A nanobody against a low molecular weight phosphatase family protein

The target was a low molecular weight phosphatase family protein from unclassified Caldilineaceae. All structures and binding changes described here are a model's predictions for each variant, and none was measured.

Target sequence: MHSSPAAPPAVLFVCTLNYYRSRFAHLYFNHLAKGTGLRAESRGLVVDRSRMQGMSYYAGQALQVVGVDVTEGDKRDPVQLTELDIRQAGRLIALCRSEHEPVVAARFPAYWDRFEYWDVLDIDARHTNAALGRDCRRQVERLWMDLRRDIGIG

Starting nanobody: QVQLQESGGGLVQAGGSLRLSCTTSGLTSRIKSFSWFRQAPGEEREFVGAIWWSSDSTDYADSVKGRFTISRDNAKNTFYLQMNSLKTEDTAVYYCAASAFINARYPQWVKYWGQGTQVTVSS

Predicted starting complex, target first:
């Protein structure tokens, strides 16, 4: 039986590790866009599977707060961003300009200006997962509302 | 009220050249790319090429790469498709399109379409 490859994602979310921020954004977007034909994926700029497997426990908690049922498939390992991913995705979003723009420019100099850069800062010892979840949630919801308008689905 | 209007289609001999124009109005800051698509009778619309709003970077379908060139004239709000070394299989209605996506290779991501202009390449 021959199957067609999956359609490329309308949105690709990128952070450094593909462990928390981009995983939350990716899965929450898909929750909001369920049934619309739009789909997001996520990747990391500097993935190290020897140190990081699966998905952050805290990303899972943040997703439960917003009503996302996380599947075992959703808990897959981090995935390294490739040039093919960049060329195929409909929109390219790096979650934190100060952190991600220099890395994108160094690794993908032909494509760095195709990215949109947000300001979702990583967690440090003084920030809570709840605050990070709210910031990332807000930006994903804004993106979703703009895309609904721009493609005429409501 | 984004509006797109193609012009410049017509009949041309194989090996010849033709330039299409797409005049735009009502563009918003949310438009990220402009594309050309084409549709032959009985077929689905296929991607020809795109130019990105912010960088003038371009990309093309493999079938036209090296023969077709997209450019723009911001003073005239116009995008062009220069088609060289035309083949009979390039015969189609050509559409310009505008999208909120950087990569608008897929018709389902296009919000605004022009009316189309016929290109016929005779052998």
């Amino acid at each position: 039986m021959h199957s067609s490859p999956a359609a490329p994602p309308a949105v690709l979310f990128v952070c450094t590790l593909n462990y928390y921020r981009s995983r939350f954004a990716h899965l929450y977007f898909n929750h909001l866009a369920k049934g619309t034909g739009l789909r997001a994926e996520s990747r990391g700029l500097v993935v190290d599977r020897s140190r990081m497997q699966g998905m952050s426990y805290y990303a899972g908690q943040a997703l439960q707060v917003v009503g996302v049922d996380v599947t075992e498939g959703d808990k897959r390992d981090p995935v390294q961003l490739t040039e093919l991913d960049i060329r195929q995705a409909g929109r390219l979003i790096a979650l934190c300009r100060s952190e991600h723009e220099p890395v994108v420019a160094a690794r993908f100099p032909a494509y760095w200006d195709r990215f949109e850069y947000w300001d979702v800062l990583d967690i440090d010892a003084r920030h809570t997962n709840a605050a990070l979840g709210r910031d990332c949630r807000r930006q994903v919801e804004r993106l979703w509302m703009d895309l609904r308008r721009d493609i005429g689905i409501g | 009220q984004v509006q797109l209007q193609e012009s410049g289609g017509g009949l041309v001999q194989a090996g010849g050249s033709l330039r299409l124009s797409c005049t735009t109005s009502g563009l918003t800051s949310r438009i990220k790319s402009f594309s050309w698509f084409r549709q032959a009778p009985g077929e689905e619309r296929e991607f020809v090429g795109a130019i990105w709003w912010s960088s003038d970077s371009t990309d093309y379908a493999d079938s036209v790469k090296g023969r077709f060139t997209i450019s723009r004239d911001n003073a005239k709000n116009t995008f062009y498709l220069q088609m060289n070394s035309l083949k009979t299989e390039d015969t189609a209605v050509y559409y310009c399109a505008a999208s909120a996506f950087i990569n608008a290779r897929y018709p389902q991501w296009v919000k605004y379409w022009g009316q189309g202009t016929q290109v016929t390449v005779s052998s």

Both chains are numbered sequentially, without an antibody scheme. The nanobody's CDR3 lay along the target's G90 and R91, forming backbone hydrogen bonds through A100, I102 and N103. Binder F101 packed among target A10, G90, R91, L147 and I151, while binder Y106 and W109 rested around target P8. In CDR1, R30 formed a salt bridge with the target's helical D150, and CDR2 reached target R87 and R114. Each candidate was made from the best design so far, called the template, and compared with it.

1. With A100P and Q108A, predicted affinity increased, and this candidate became the template. Proline kept the backbone hydrogen bond to target R91 and extended its packing from target D150 to I151. Its ring may also have stiffened CDR3. Binder position 108 made no lasting contact in either form, though its contribution was not tested separately.

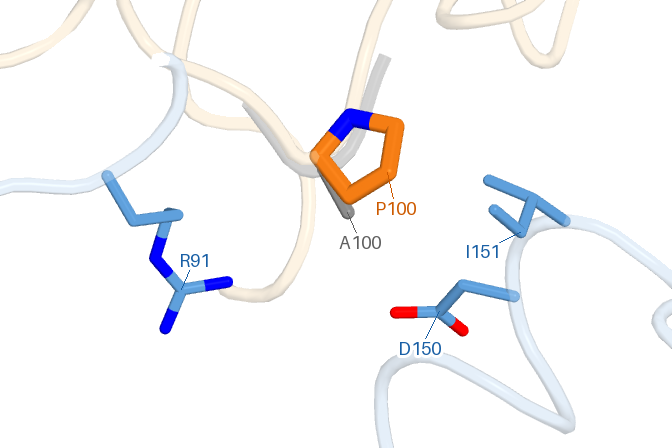
A100P beside target R91, D150 and I151, with the old side chain gray, the new one orange and target residues blue. Each close-up shows one of several predicted models, with close polar atoms joined by dashes; the description keeps to bonds found in a majority of the models.

2. F101L and Y106W were expected to reduce affinity greatly. Leucine lost the phenyl ring's contacts with target A10 and L147, suggesting an underfilled hydrophobic patch. Tryptophan lay against target P8 as tyrosine had, but could have shared in the loss.

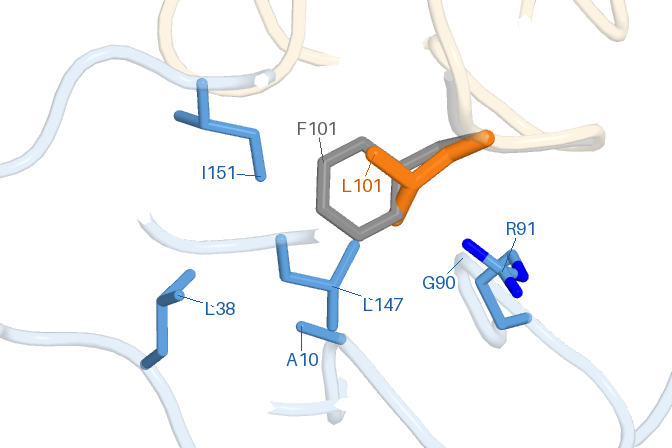
F101L among target A10, G90, R91, L147 and I151.

3. Pairing Y106W with W109Y was predicted to be very harmful. The new W106 touched target A7 as well as P8. Binder Y109 hydrogen-bonded to the target's P8 backbone and reached L38 but left P9 and G90, perhaps a poor exchange for broad ring packing.

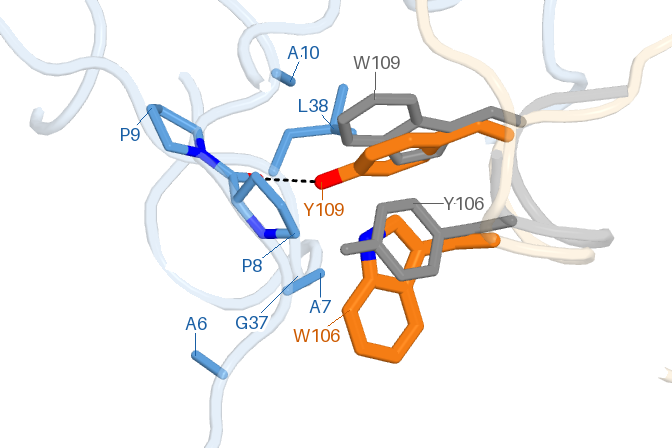
W109Y and Y106W near target A7, P8, P9 and A10.

4. Predicted affinity decreased with S55A, P100N and F101Y. Alanine removed a CDR2 hydrogen bond to target D113. Asparagine bonded to target D150 instead of R91, and tyrosine lost target L147 and I151. Added polarity may have suited this nonpolar patch poorly, although any of the substitutions could have been responsible.

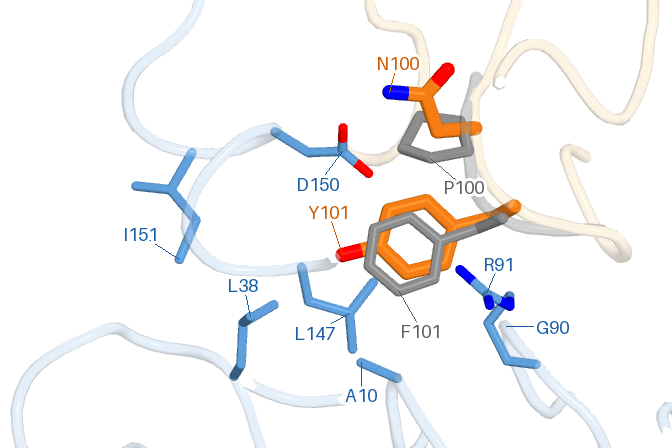
F101Y and P100N near target R91, L147, D150 and I151.

5. The CDR2 substitutions S55Y and T58D were predicted to be harmful. Tyrosine packed against target D113 and R114 and bonded to the latter, but gave up serine's hydrogen bond to D113. The new aspartate found no steady partner. A small polar side chain may fit position 55 better.

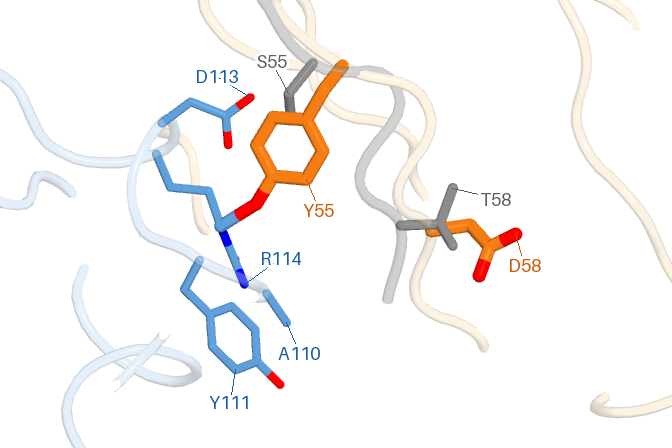
S55Y and T58D beside target D113 and R114.

6. W52L and I102V were expected to enhance affinity, and both entered the template. Leucine rested on target D113 rather than R114, while valine shed contacts with target L92 and R114 but kept the backbone bond to G90. Binder S55, S57 and N103 gained contacts with target W112, D113 and R114, respectively, so the smaller side chains may have let their neighbours settle closer.

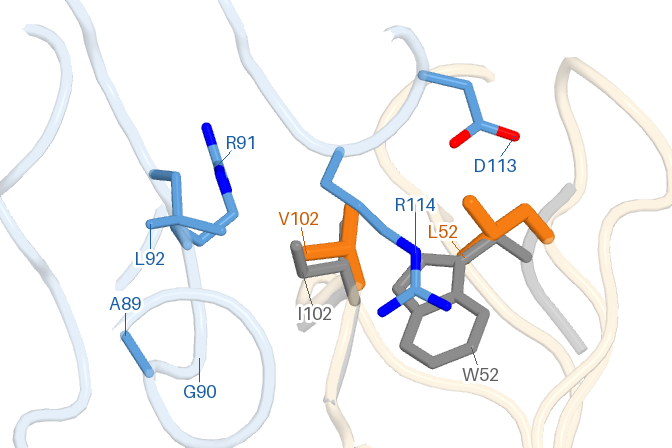
I102V and W52L near target G90, L92, D113 and R114.

7. Together, K32L, P107E and W109F lowered predicted affinity. Leucine removed a positive charge from beside target R91, which brought no net benefit here. Phenylalanine covered less than tryptophan had, losing target P9 and A89. Binder position 107 made no steady contact before or after.

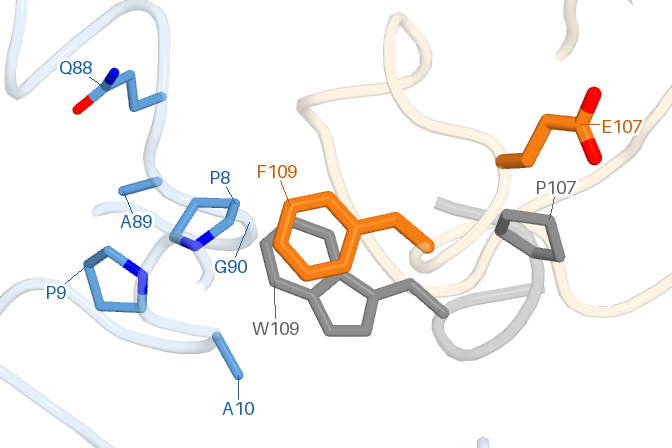
W109F and P107E near target P8, P9, A10, A89 and G90.

8. For S57N, F101W and Y106F, predicted affinity decreased sharply. Asparagine traded the hydrogen bond to target D113 for bonds to target A110 and R114, and F106 stayed on target P8. W101 added contact with target I151, but binder R30 lost packing against target D146 and D150. The larger ring may have disturbed the surrounding fit.

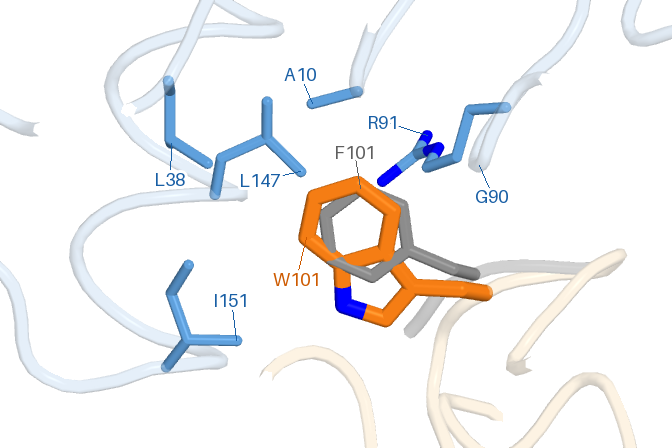
F101W among target A10, G90, R91, L147 and I151.

9. P100W, F101W and V102Q were predicted to be strongly harmful. Glutamine added hydrogen bonds to target I86, A89 and R114, but W100 lost proline's bond to target R91 and its packing against L147 and I151. With W101 again present, binder R30 lost the same packing as before, consistent with too much bulk in CDR3.

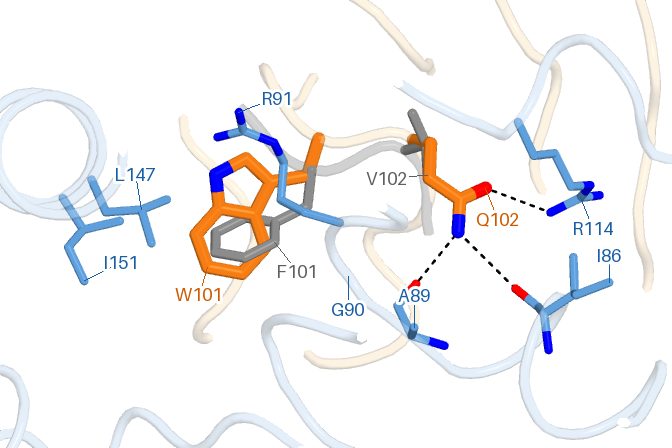
F101W and V102Q near target I86, A89, R91, R114 and L147.

10. K32L and W109F, now without P107E, were expected to reduce affinity. Phenylalanine again missed target P9 and A89, and binder P100 again lost its bond to target R91. The substitution at 107 was therefore not needed for a loss, but the remaining pair could not be separated.

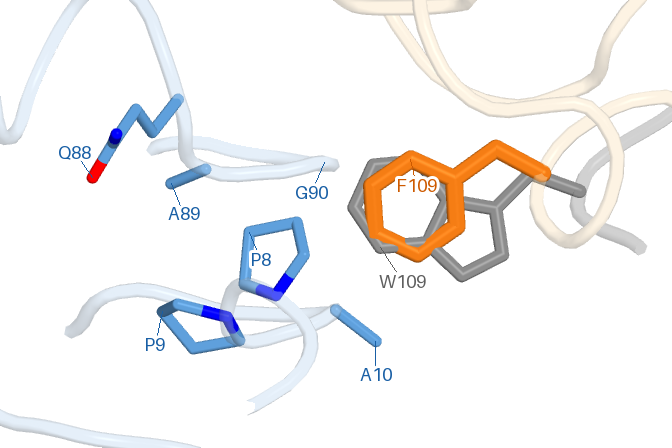
W109F against target P8, P9, A10, A89 and G90.

11. W109F with K111I was predicted to be harmless, with no clear gain, so the template stayed. F109 showed the same reduced coverage, and isoleucine only grazed target D150 and I151, where lysine had packed against D150. This cast suspicion on K32L in candidates 7 and 10, unless K111I was offsetting a cost of W109F.

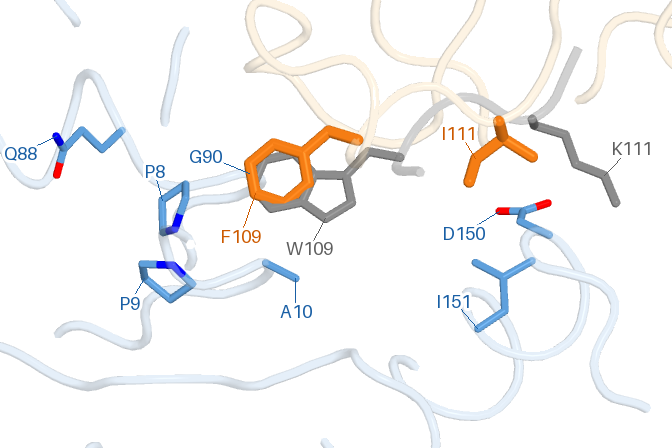
W109F and K111I near target P8, A10, G90, D150 and I151.

12. L52R and K111R left predicted affinity essentially unchanged and were not kept. R52 formed a salt bridge with target D113 but sat near the like charge of target R114. Binder R111 bonded to the target's D150 backbone and touched I151. Repulsion, with the loss of binder P100's bond to target R91, may have cancelled these gains.

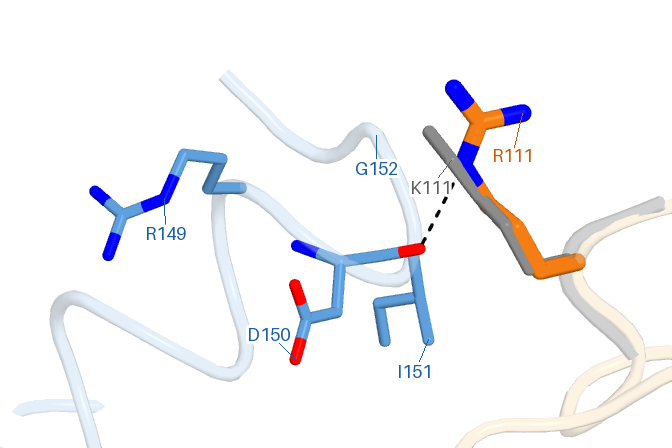
K111R beside target D150 and I151.

13. R30K, T58W and K111N were expected to reduce affinity substantially. Although still positive, lysine lost arginine's salt bridge to target D150 and its packing against D146. W58 found no partner, and binder N111 bonded to the target's D150 backbone. The missing guanidinium group, which pairs well with carboxylates, was a plausible cause.

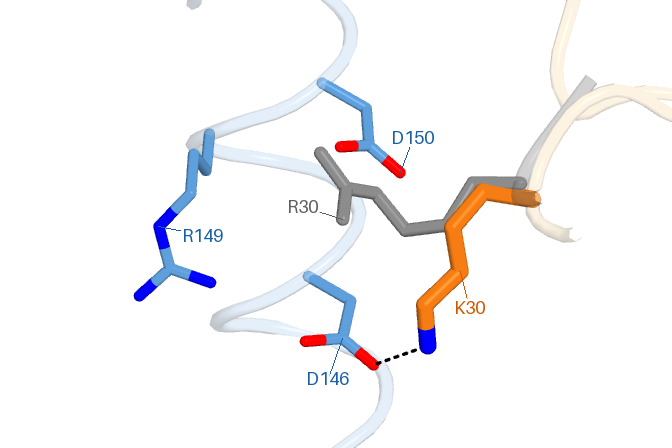
R30K facing target D146, R149 and D150.

14. Predicted affinity fell steeply with R30W and K111Y. Tryptophan hydrogen-bonded to target D150 and packed against it, but could not form a salt bridge. Binder position 111 shifted its contact from target D150 to I151. Like candidate 13, this suggested a need for arginine at 30, though both also altered 111.

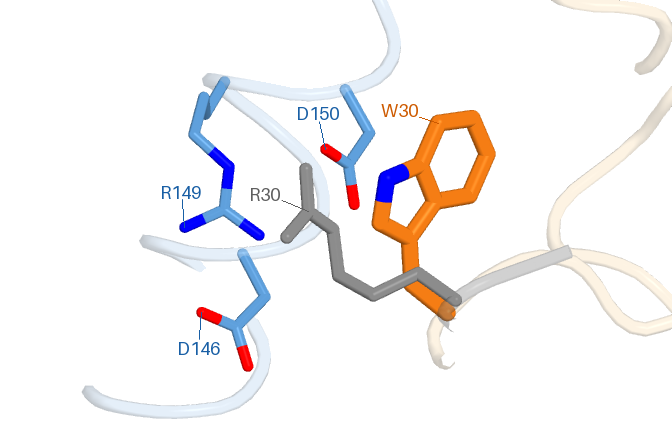
R30W facing target D146, R149 and D150.

15. S55N and D59N were predicted to be harmful. N55 kept a hydrogen bond to target D113 but lost serine's packing against target W112 and D113, and binder S57 lost its own bond to D113. D59N removed a negative charge that had lain loosely near target R114. Either could have loosened CDR2.

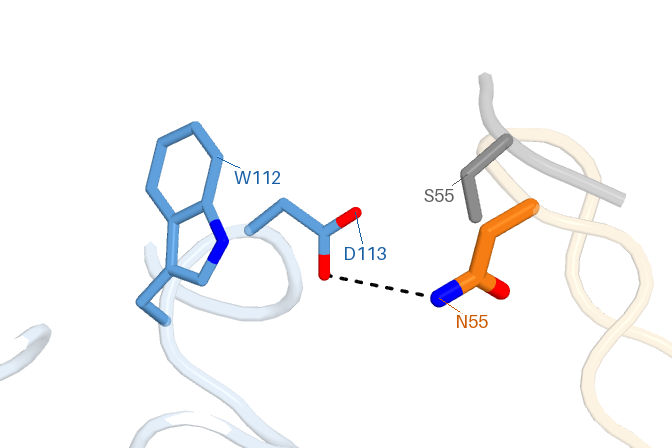
S55N beside target W112 and D113.

16. N103D and K111V caused a large decrease in predicted affinity. Aspartate kept the backbone bond to target G90 but lost the hydrogen bonds to target I86, A89 and R114. Unlike asparagine, its side chain cannot donate to backbone carbonyls, a likely explanation. Valine kept contact with target D150 and added I151.

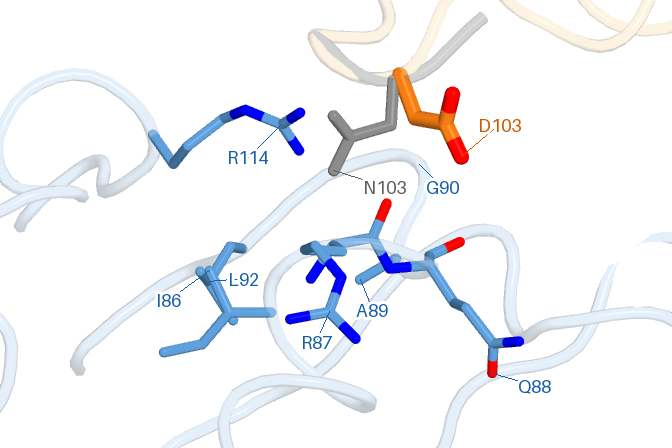
N103D beside target I86, A89, G90 and R114.

17. With Y106N, W109F and K111I, predicted affinity increased, making this the new template. N106 only brushed target P8, yet F109 now covered everything tryptophan had, including target P9 and A89. Binder I111 packed against target I151, and binder Y112 bonded to target D150. Since candidate 11 differed only at 106, Y106N supplied the gain in this setting, perhaps by making room for F109 to settle.

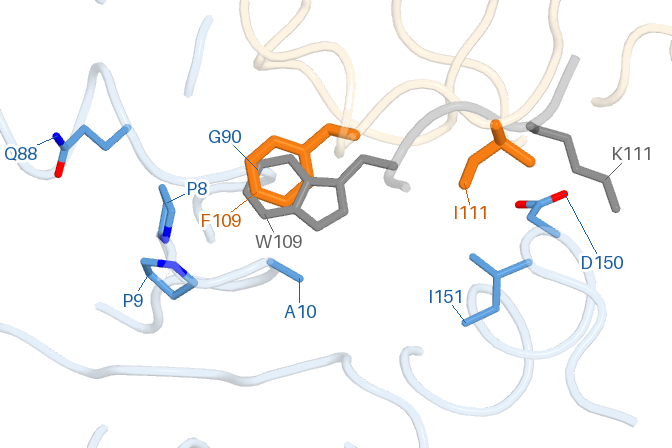
W109F and K111I near target P8, P9, A10, D150 and I151.

18. F101E and N106G were predicted to be severely harmful. The candidate could not be placed reliably on the target, so its contacts were unknown. Glutamate replaced a ring that had packed against target A10, G90, R91 and L147, and burying a charge there would probably be costly. Glycine, replacing a residue with little contact, may have loosened the loop.

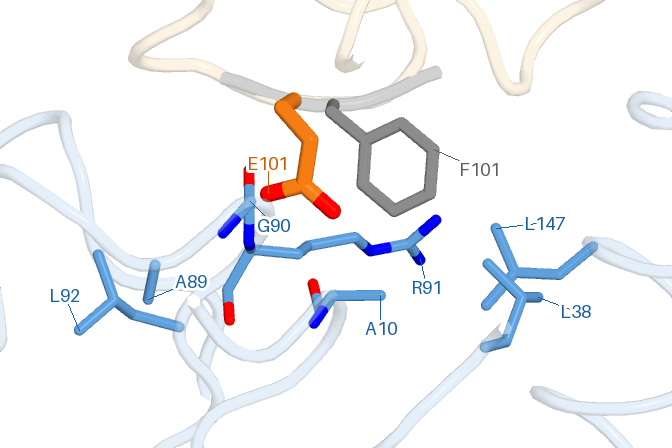
F101E laid onto the template's pose, near target A10, G90, R91 and L147.

The best design was candidate 17, carrying W52L, A100P, I102V, Y106N, Q108A, W109F and K111I. Its predicted affinity was far higher than the starting design's, and its interface was modelled with confidence.

Final nanobody: QVQLQESGGGLVQAGGSLRLSCTTSGLTSRIKSFSWFRQAPGEEREFVGAILWSSDSTDYADSVKGRFTISRDNAKNTFYLQMNSLKTEDTAVYYCAASPFVNARNPAFVIYWGQGTQVTVSS

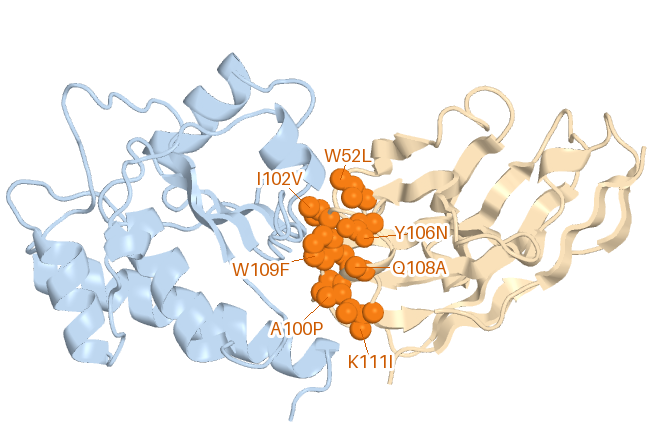
The final complex, with the target pale blue, the binder pale orange and side chains that differ from the start as orange spheres.

The predictions favored a CDR3 held against target G90 and R91 by backbone hydrogen bonds, with compact P100 and V102 flanking a phenylalanine at 101 that packed between target A10 and L147. Binder position 103 suited an amide able to donate to the target's backbone. The target's P8 to A10 loop took an aromatic ring at 109, best as phenylalanine alongside the small N106 and nonpolar I111. At the edges, the predictions favored binder R30 against target D150, binder L52, S55 and S57 around target D113, and retention of binder K32, which finally formed a salt bridge with target E116.

Most of these preferences were inferred from combined substitutions. With that caution, the predictions argued against replacing R30 or F101, placing an acid at 103, enlarging position 55, or putting tryptophan at 100 or 106. Added contacts alone did not ensure higher predicted affinity, and every gain included a side chain made smaller.